Recognition of a Spirosoma DUF4248 protein by a nanobody

A tryptophan set on a short helix, between a proline and a pair of isoleucines, is the landmark of this site on the DUF4248 domain-containing protein of Spirosoma arboris. The structures and binding outcomes described here were all predicted by computer, and none was measured in an assay.

Target sequence: MALYKYRACFMTDIAKRAGYNDVTLFQCCLTPDDWIEMIKLGWVPYRKKMNPPVVQYLMDKFVPGYDH

Starting nanobody: QVQLVESGGGSVQAGGSLRLSCAASGSTDNLVFRGWFRQAPGKEREGVAALITGGDPRYYANSVKGRFTVSLDNAKNTVYLQMNSLKPEDTALYYCAALRILPESEYYTTATLYWGQGTQVTVSA

Folding the sequences together gives this model.
């Protein structure tokens, strides 16, 4: 059983936590390797909220030490 | 179930350009990732450029931004990589990659990663 630190949320939520007002600017930081990992963790194009494994990957990489 | 065939590699002098092509065939429905990876001898493979879902937005490694452009021709199921202002550091085996998603249950999706055989790009000083 996997325990994830973060609930499902939108890409915009992660962008805000990383300090971006515009999600497009945050998305420019994503690489093709990031996308391969996100898809393997369960990202799908028709779901707006990302599942906890994807959120944890992005938070760990782009928002280390987030405590809120 | 998905076959990827690359073409367009070759040798070029620094400052030059090349265009790589990757034709996809087979069960190409639900391809959510289409892109390019490269590996130089002694280095780990790295993602270079990718399109997600329909081709916007496009994603790049920092080392190629502004020089490389990935694009998609849906009618031909072909992904292109336009490489401009080439540097010796761009020398690598370039391979096309695609990820297909398939629902396996009501609460998760299986993703299958497909690779081409690769095409060599060599950039001399």
């Amino acid at each position: 059983m996997a325990l994830y630190k973060y609930r499902a949320c939108f890409m915009t939520d992660i962008a805000k936590r990383a300090g971006y007002n515009d999600v497009t600017l945050f998305q420019c930081c994503l690489t093709p390797d990031d996308w391969i990992e996100m898809i393997k963790l369960g990202w799908v194009p028709y779901r707006k909220k990302m599942n906890p494994p994807v959120v944890q990957y992005l938070m760990d990489k782009f928002v280390p030490g987030y405590d809120h | 179930q998905v076959q990827l065939v690359e073409s367009g590699g070759g040798s070029v002098q620094a400052g030059g350009s090349l265009r790589l092509s990757c034709a996809a065939s087979g069960s190409t429905d639900n391809l959510v990732f289409r892109g390019w990876f490269r590996q130089a001898p002694g280095k780990e493979r790295e993602g270079v450029a990718a399109l997600i879902t329909g081709g916007d937005p496009r994603y790049y490694a920092n080392s190629v931004k502004g020089r490389f452009t990935v694009s998609l021709d849906n009618a031909k199921n072909t992904v292109y990589l336009q490489m401009n202002s080439l540097k010796p550091e761009d020398t690598a085996l370039y391979y096309c990659a695609a990820l297909r998603i398939l629902p396996e249950s009501e609460y998760y999706t299986t993703a299958t990663l497909y690779w081409g055989q690769g095409t060599q790009v060599t950039v001399s000083a």

Residues are numbered sequentially along each chain, without an antibody numbering scheme. At the start, the nanobody's Phe33 lay across target Pro32, Trp35, Ile36 and Ile39, while its Ile52 and Tyr59 also met Trp35. Each round mutated the baseline, the best nanobody up to that point.

Round 1, p.Ile52Met/p.Tyr59His, gave a poorer predicted binder. In CDR2, Ile52 had rested against target Trp35 and Trp43, and Tyr59 against target Gln27, Leu30 and Trp35. The variant could not be placed reliably, so its contacts are unknown. A flexible chain and a smaller, more polar ring may have covered the tryptophans less well.

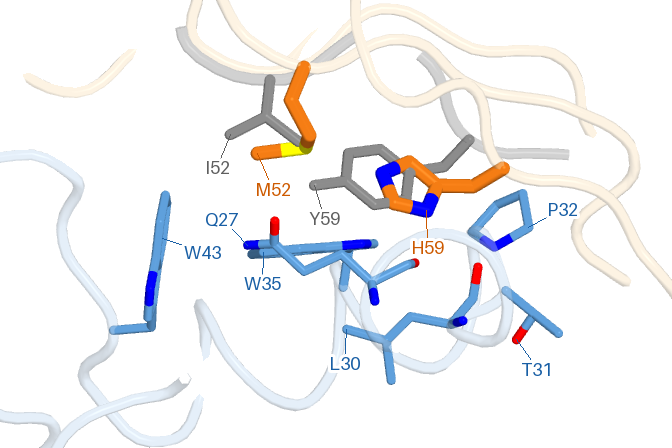
The p.Ile52Met/p.Tyr59His positions near target Gln27, Leu30, Trp35 and Trp43, with old side chains in gray, new ones in orange and target residues in blue. Throughout, dashed lines are the polar contacts of just the one model drawn; only those that persist from model to model count as bonds in the text.

With p.Val32Phe/p.Tyr59Met in round 2, the design ranked lower and again had no dependable pose. Val32 of CDR1 had fitted against target Ile39 and Pro45, where phenylalanine may have been too bulky, while methionine removed the flat ring that position 59 offered to target Trp35.

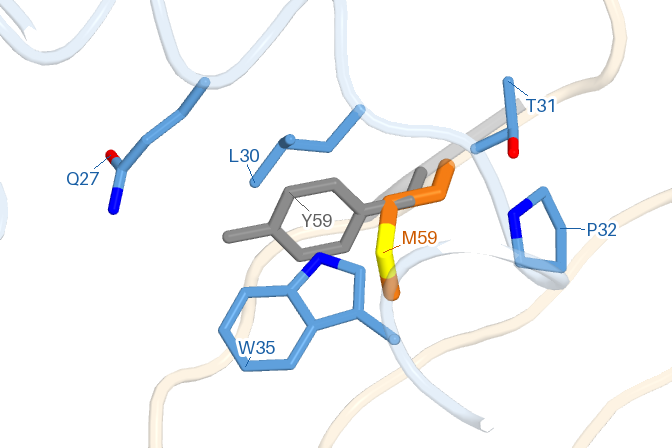
The p.Tyr59Met mutation beside target Gln27, Leu30 and Trp35.

For round 3, p.Tyr59Phe/p.Leu113Trp, the predicted effect was negative. Position 59 lost only a hydroxyl, but Leu113 of CDR3, which had just grazed target Ile36, became much larger. With no trustworthy model of the complex, neither change could be singled out.

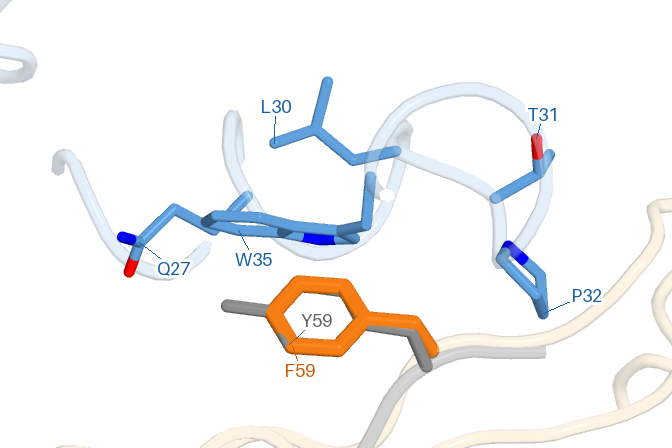
The p.Tyr59Phe mutation beside target Gln27, Leu30 and Trp35.

Round 4 introduced p.Phe33Leu/p.Thr53Val and ranked about level with the baseline, which was retained. In CDR1, Leu33 held target Trp35 and Ile39 but gave up Pro32 and Ile36. The framework's Phe37 picked up target Pro32, perhaps compensating. In CDR2, Val53 lost threonine's faint contact with target Trp43 and Pro45.

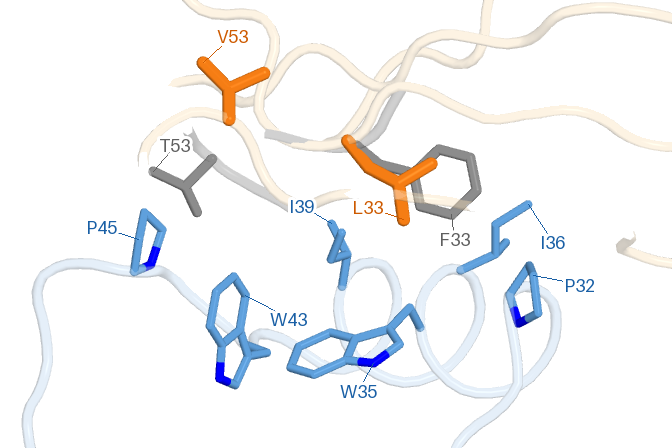
The p.Phe33Leu/p.Thr53Val pair with target Pro32, Trp35, Ile36, Ile39, Trp43 and Pro45.

Under p.Ile52Phe/p.Thr53Ile/p.Leu99Ile, in round 5, the modelled interaction got weaker. Leu99 of CDR3 had lain against target Ile36 and Ile39. All three replacements were hydrophobic, yet no convincing pose emerged. Shape may have been the difficulty, with a ring at 52 beside the target's tryptophans and a branch nearer the backbone at 99.

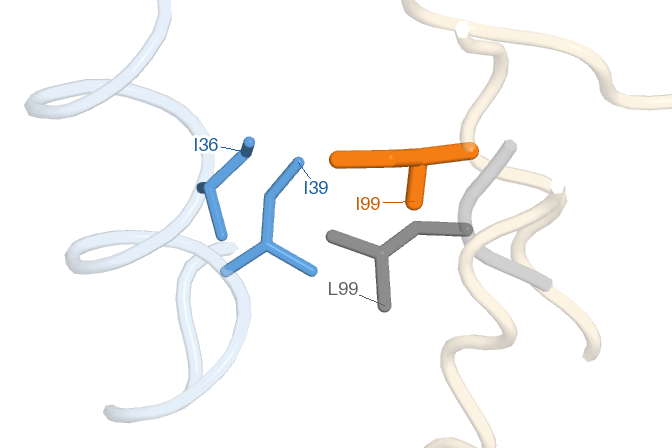
The p.Leu99Ile mutation next to target Ile36 and Ile39.

Round 6, p.Gly55Thr/p.Pro103Gly, produced a better predicted binder, which became the baseline. Neither position, in CDR2 and CDR3 respectively, held a steady contact with the target before or after, so contacts do not explain the gain. Glycine frees a backbone and proline restrains it, so the loops may have settled differently.

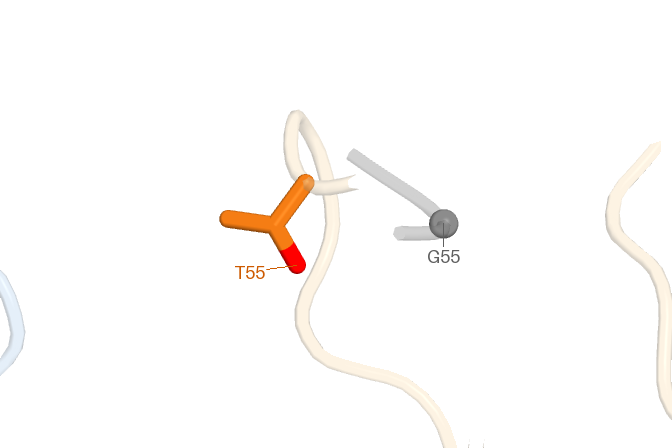
The p.Gly55Thr mutation, with no target residue near enough to draw.

In round 7, p.Ile52Tyr/p.Ile101Val/p.Ser105Val ranked far lower and yielded no reliable pose. Tyrosine put another large ring where Ile52 had met target Trp35 and Trp43. In CDR3, valine shortened Ile101, which had touched target Val44 and Pro45; Ser105 had had no lasting contact to lose.

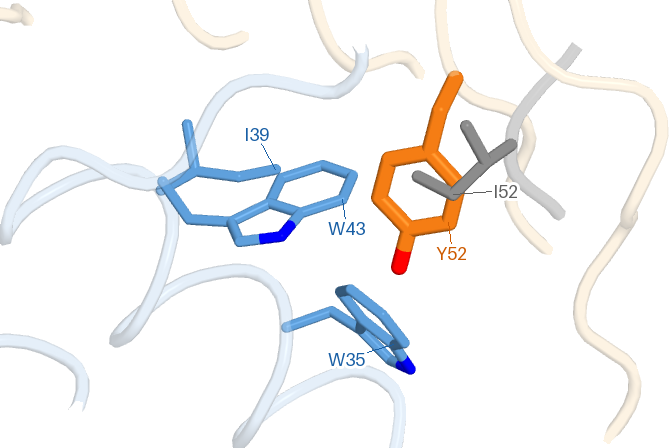
The p.Ile52Tyr mutation among target Trp35, Ile39 and Trp43.

The mutations of round 8, p.Ile52Lys/p.Leu99Met, were expected to hurt badly. Lysine brought a long, charged chain to the position facing the two target tryptophans, and methionine replaced the leucine on target Ile39. The pose was again uncertain, but burying a charge without a partner would plausibly be costly.

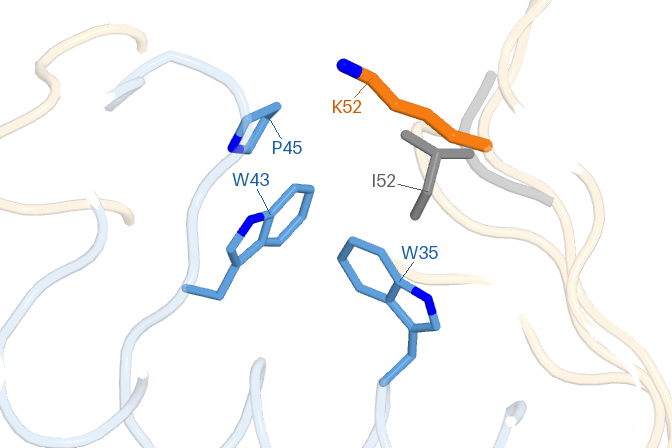
The p.Ile52Lys mutation near target Trp35, Trp43 and Pro45.

Round 9 brought p.Thr109Asn/p.Ala111Val to CDR3, and the modelled interaction got much stronger. Thr109 had packed against and hydrogen-bonded to target Tyr46. Asn109 instead bonded to the backbone of target Ile39 and Trp43, formed a backbone-to-backbone hydrogen bond with Lys40 and lay against Gly42. An amide both donates and accepts hydrogen bonds, which suits the exposed backbone where a helix ends. Val111 reached target Lys40, where alanine had made no steady contact. Nanobody Ile101 also gained target Ile39, though Phe37 lost target Ile36. The two mutations shared the credit and were carried forward.

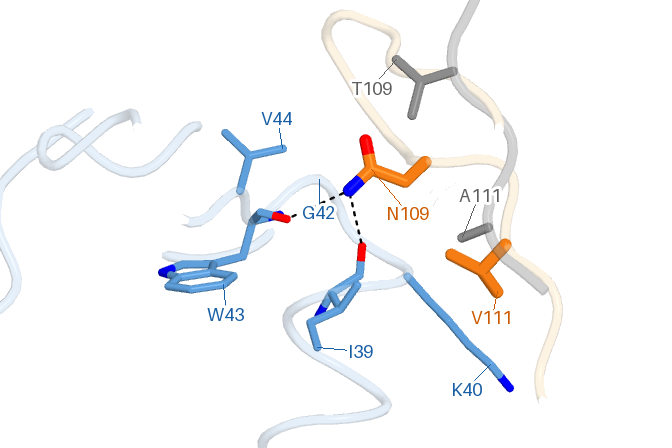
The p.Thr109Asn/p.Ala111Val pair along target Ile39, Lys40, Gly42 and Trp43.

Round 10, p.Val32Ile/p.Ile52Thr/p.Leu113Val, gave a much poorer predicted binder. Ile32 added target Ile39 to its contact with Pro45, but Thr52 kept only target Trp35, losing Trp43, and Val113 no longer brushed target Ile36. Threonine is branched like isoleucine, but its hydroxyl may be ill suited to a place between two aromatic rings.

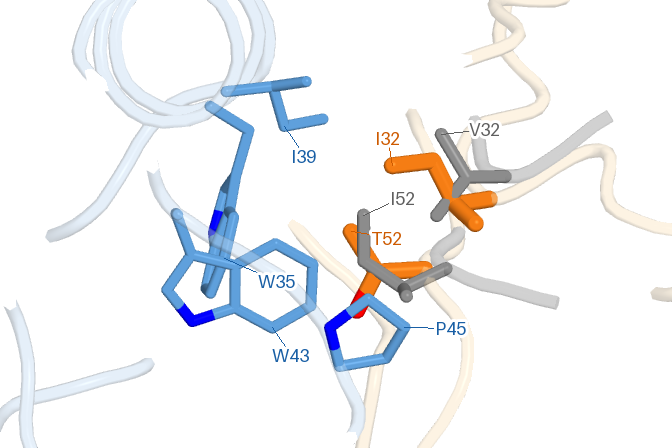
The p.Val32Ile/p.Ile52Thr mutations with target Trp35, Ile39, Trp43 and Pro45.

The predicted effect of p.Tyr59Leu/p.Tyr108Met in round 11 was strongly negative. Leu59 kept target Trp35 and touched Pro32, but lost Gln27 and Leu30. In CDR3, Met108 skimmed target Lys40, Leu41 and Gly42 just as tyrosine had. Nanobody Phe33 lost target Ile39, and new contacts from Val32, Thr55 and Pro57 did not rescue the design. Leucine probably lacked the tyrosine's reach.

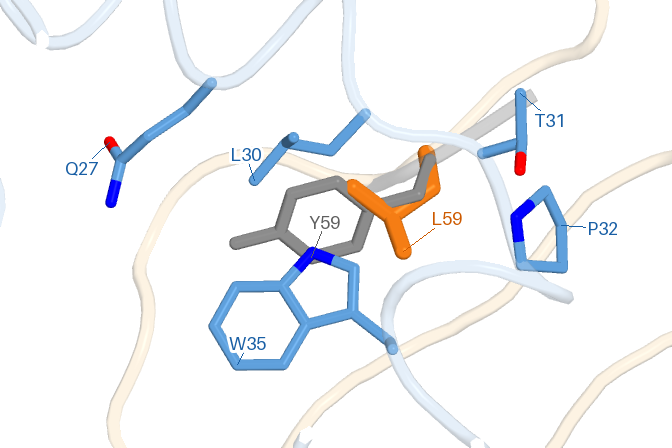
The p.Tyr59Leu mutation among target Gln27, Leu30, Pro32 and Trp35.

Round 12 combined p.Phe33Tyr/p.Tyr59Trp/p.Tyr107Arg and ranked far below the baseline. Tyr33 lost target Ile39. Trp59 left its predecessor's partners for target Thr31 and Pro32 and a hydrogen bond to the backbone of Cys28. In CDR3, Arg107 traded target Tyr4 and Pro53 for Ala2. The framework's Gly47 and Lys65 lost their hydrogen bonds to target Asp33 and Cys28, suggesting that the larger rings had shifted the nanobody.

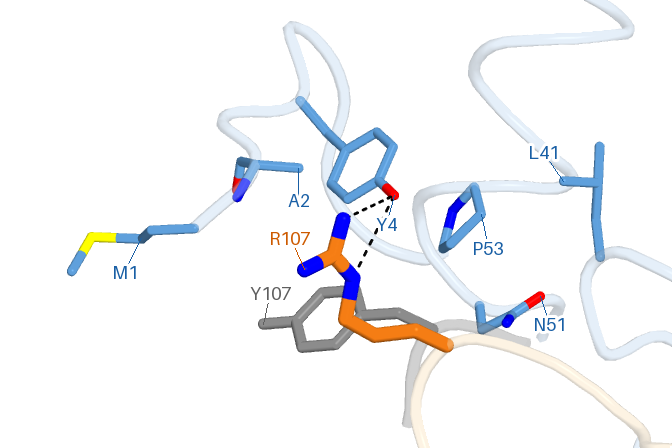
The p.Tyr107Arg mutation near target Met1, Ala2, Tyr4 and Pro53.

With p.Val32Tyr/p.Tyr107Val, round 13, the modelled interaction got much weaker. Tyr32, for all its size, touched only target Pro45, as valine had. Val107 lost target Tyr4 and Pro53 altogether. Aromatic rings pack well against prolines and other rings, and valine was probably too short to substitute.

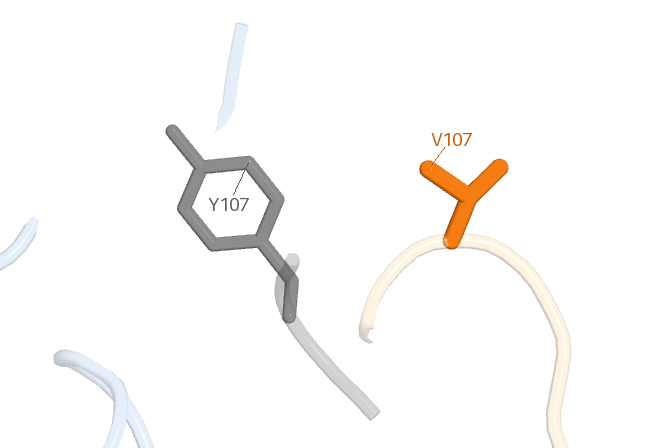
The p.Tyr107Val mutation, with no target residue in drawing range.

In round 14, p.Leu99Lys/p.Tyr107Ala was expected to hurt. Lys99 kept target Ile39 but lost Ile36, and Ala107 made no steady contact. Nanobody Glu106 lost its backbone hydrogen bond to target Asn51, and Asn109 lost its hold on target Lys40 and Gly42, as though CDR3 had loosened more widely.

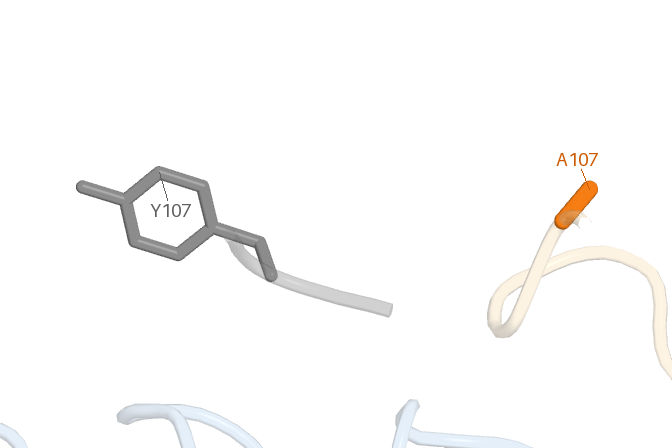
The p.Tyr107Ala mutation, with no target residue close enough to show.

Round 15, p.Leu31Ile/p.Ile52Val/p.Thr53Ile, ranked higher and became the baseline. Val52 still met both target Trp35 and Trp43, Ile53 newly grazed Trp43 and Pro45, and position 31 of CDR1 stayed out of steady contact. Nanobody Val32, Phe37 and Thr55 gained target Ile39, Ile36 and Trp35, respectively. A compact, nonpolar valine may have let the loop sit closer, although no mutation was tested alone.

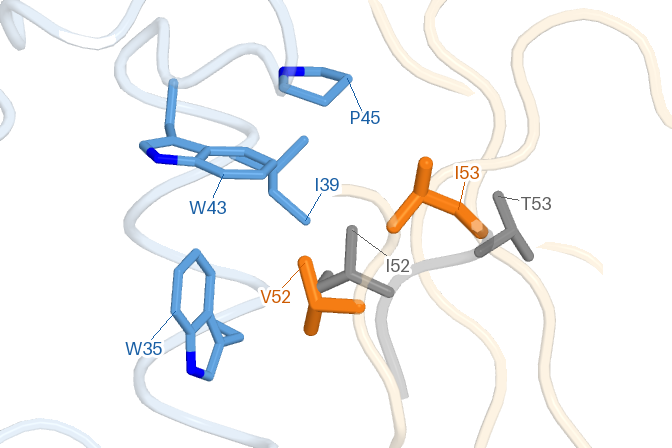
The p.Ile52Val/p.Thr53Ile mutations beside target Trp35, Ile39, Trp43 and Pro45.

For p.Val32Ala/p.Gly54Leu/p.Leu99Met in round 16, the predicted effect was negative. Ala32 only brushed target Ile39 and Trp43, where valine had packed against Ile39 and Pro45. Leu54 of CDR2 firmed up glycine's slight contact with target Pro45. Met99 added target Lys40 to Ile36 and Ile39, but nanobody Val111 lost that lysine. The added bulk apparently did not make up for the lost packing.

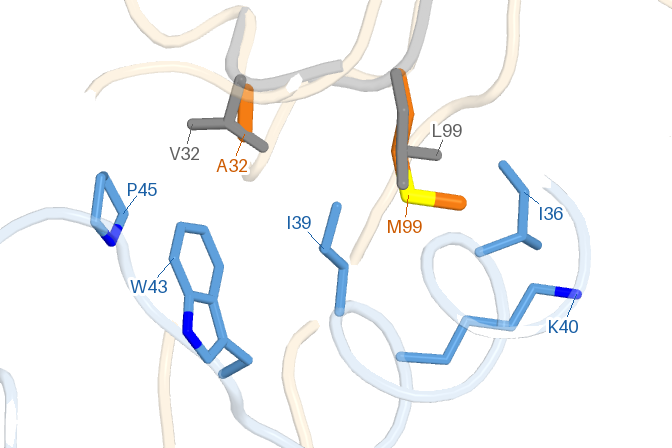
The p.Val32Ala/p.Leu99Met mutations near target Ile36, Ile39, Lys40, Trp43 and Pro45.

Round 17, p.Val32Glu/p.Ile101Phe/p.Val111Pro, left a far poorer predicted binder. Glu32 kept target Pro45 but lost Ile39, placing a charge by a nonpolar patch. Phe101 spread from target Ile39 to Trp43 and Pro45, and Pro111 moved from target Lys40 to Ile39. Nanobody Phe33, Thr55 and Leu99 each lost a partner, so the wider reach of one ring may have come at its neighbors' expense.

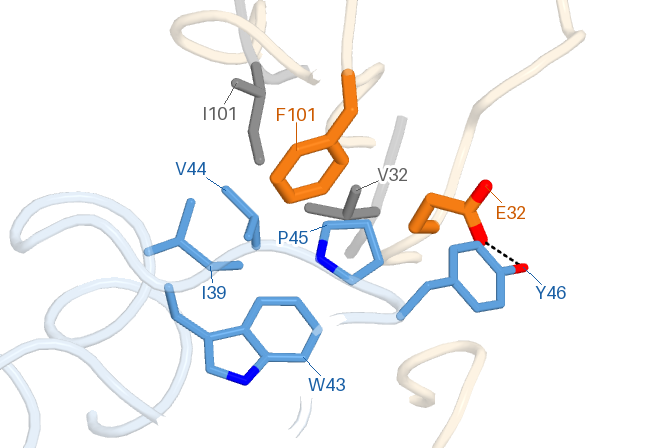
The p.Val32Glu/p.Ile101Phe mutations with target Ile39, Trp43 and Pro45.

In round 18, p.Tyr108Ser/p.Asn109Gln ranked lower. Ser108 lost tyrosine's light contacts with target Lys40, Leu41, Gly42 and Asn51. Gln109 made none of asparagine's hydrogen bonds and only grazed target Gly42 and Val44. Nanobody Glu104 also lost its hydrogen bond to target Tyr46 and its salt bridge with Arg47. One extra methylene may have carried the amide out of register with the target backbone.

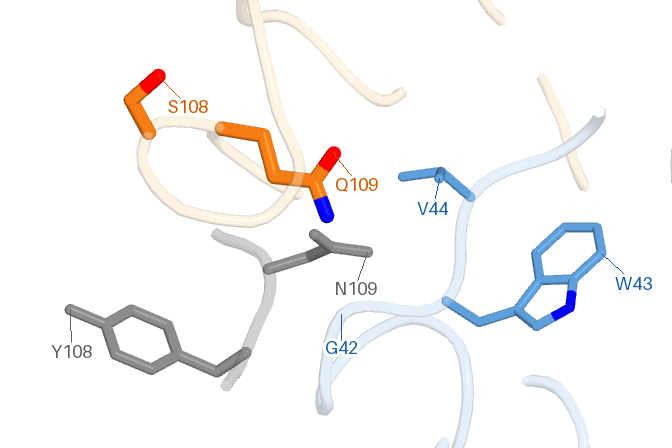
The p.Tyr108Ser/p.Asn109Gln pair near target Gly42, Trp43 and Val44.

The best design was that of round 15, carrying p.Leu31Ile/p.Ile52Val/p.Thr53Ile/p.Gly55Thr/p.Pro103Gly/p.Thr109Asn/p.Ala111Val. It was a far better predicted binder than the start, with a confidently modelled interface.

Final nanobody: QVQLVESGGGSVQAGGSLRLSCAASGSTDNIVFRGWFRQAPGKEREGVAALVIGTDPRYYANSVKGRFTVSLDNAKNTVYLQMNSLKPEDTALYYCAALRILGESEYYNTVTLYWGQGTQVTVSA

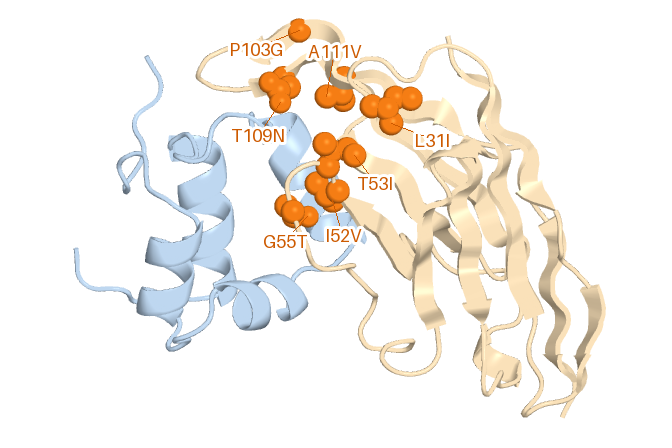
The final complex, with the target in pale blue, the nanobody in pale orange and side chains that differ from the start as orange spheres.

The predictions favor a close-fitting hydrophobic core on this target, although every preference is inferred from mutations made in groups. The nanobody's Val32, Phe33 and Leu99 covered the patch around target Ile39, and leucine at 33 appeared tolerable. Position 52, against target Trp35 and Trp43, did best with valine or isoleucine. Tyr59 spanned target Gln27, Leu30 and Trp35, and Tyr107 met target Tyr4 and Pro53; every design that replaced either tyrosine ranked lower.

Around that core, the predictions favor Asn109 for the target backbone between Ile39 and Trp43, Val111 against target Lys40, and acidic Glu104 opposite target Arg47. They argue against charges at nanobody positions 32, 52 and 99, aromatic rings at 32 and 52, a polar side chain at 52, a short one at 107 and a longer amide at 109.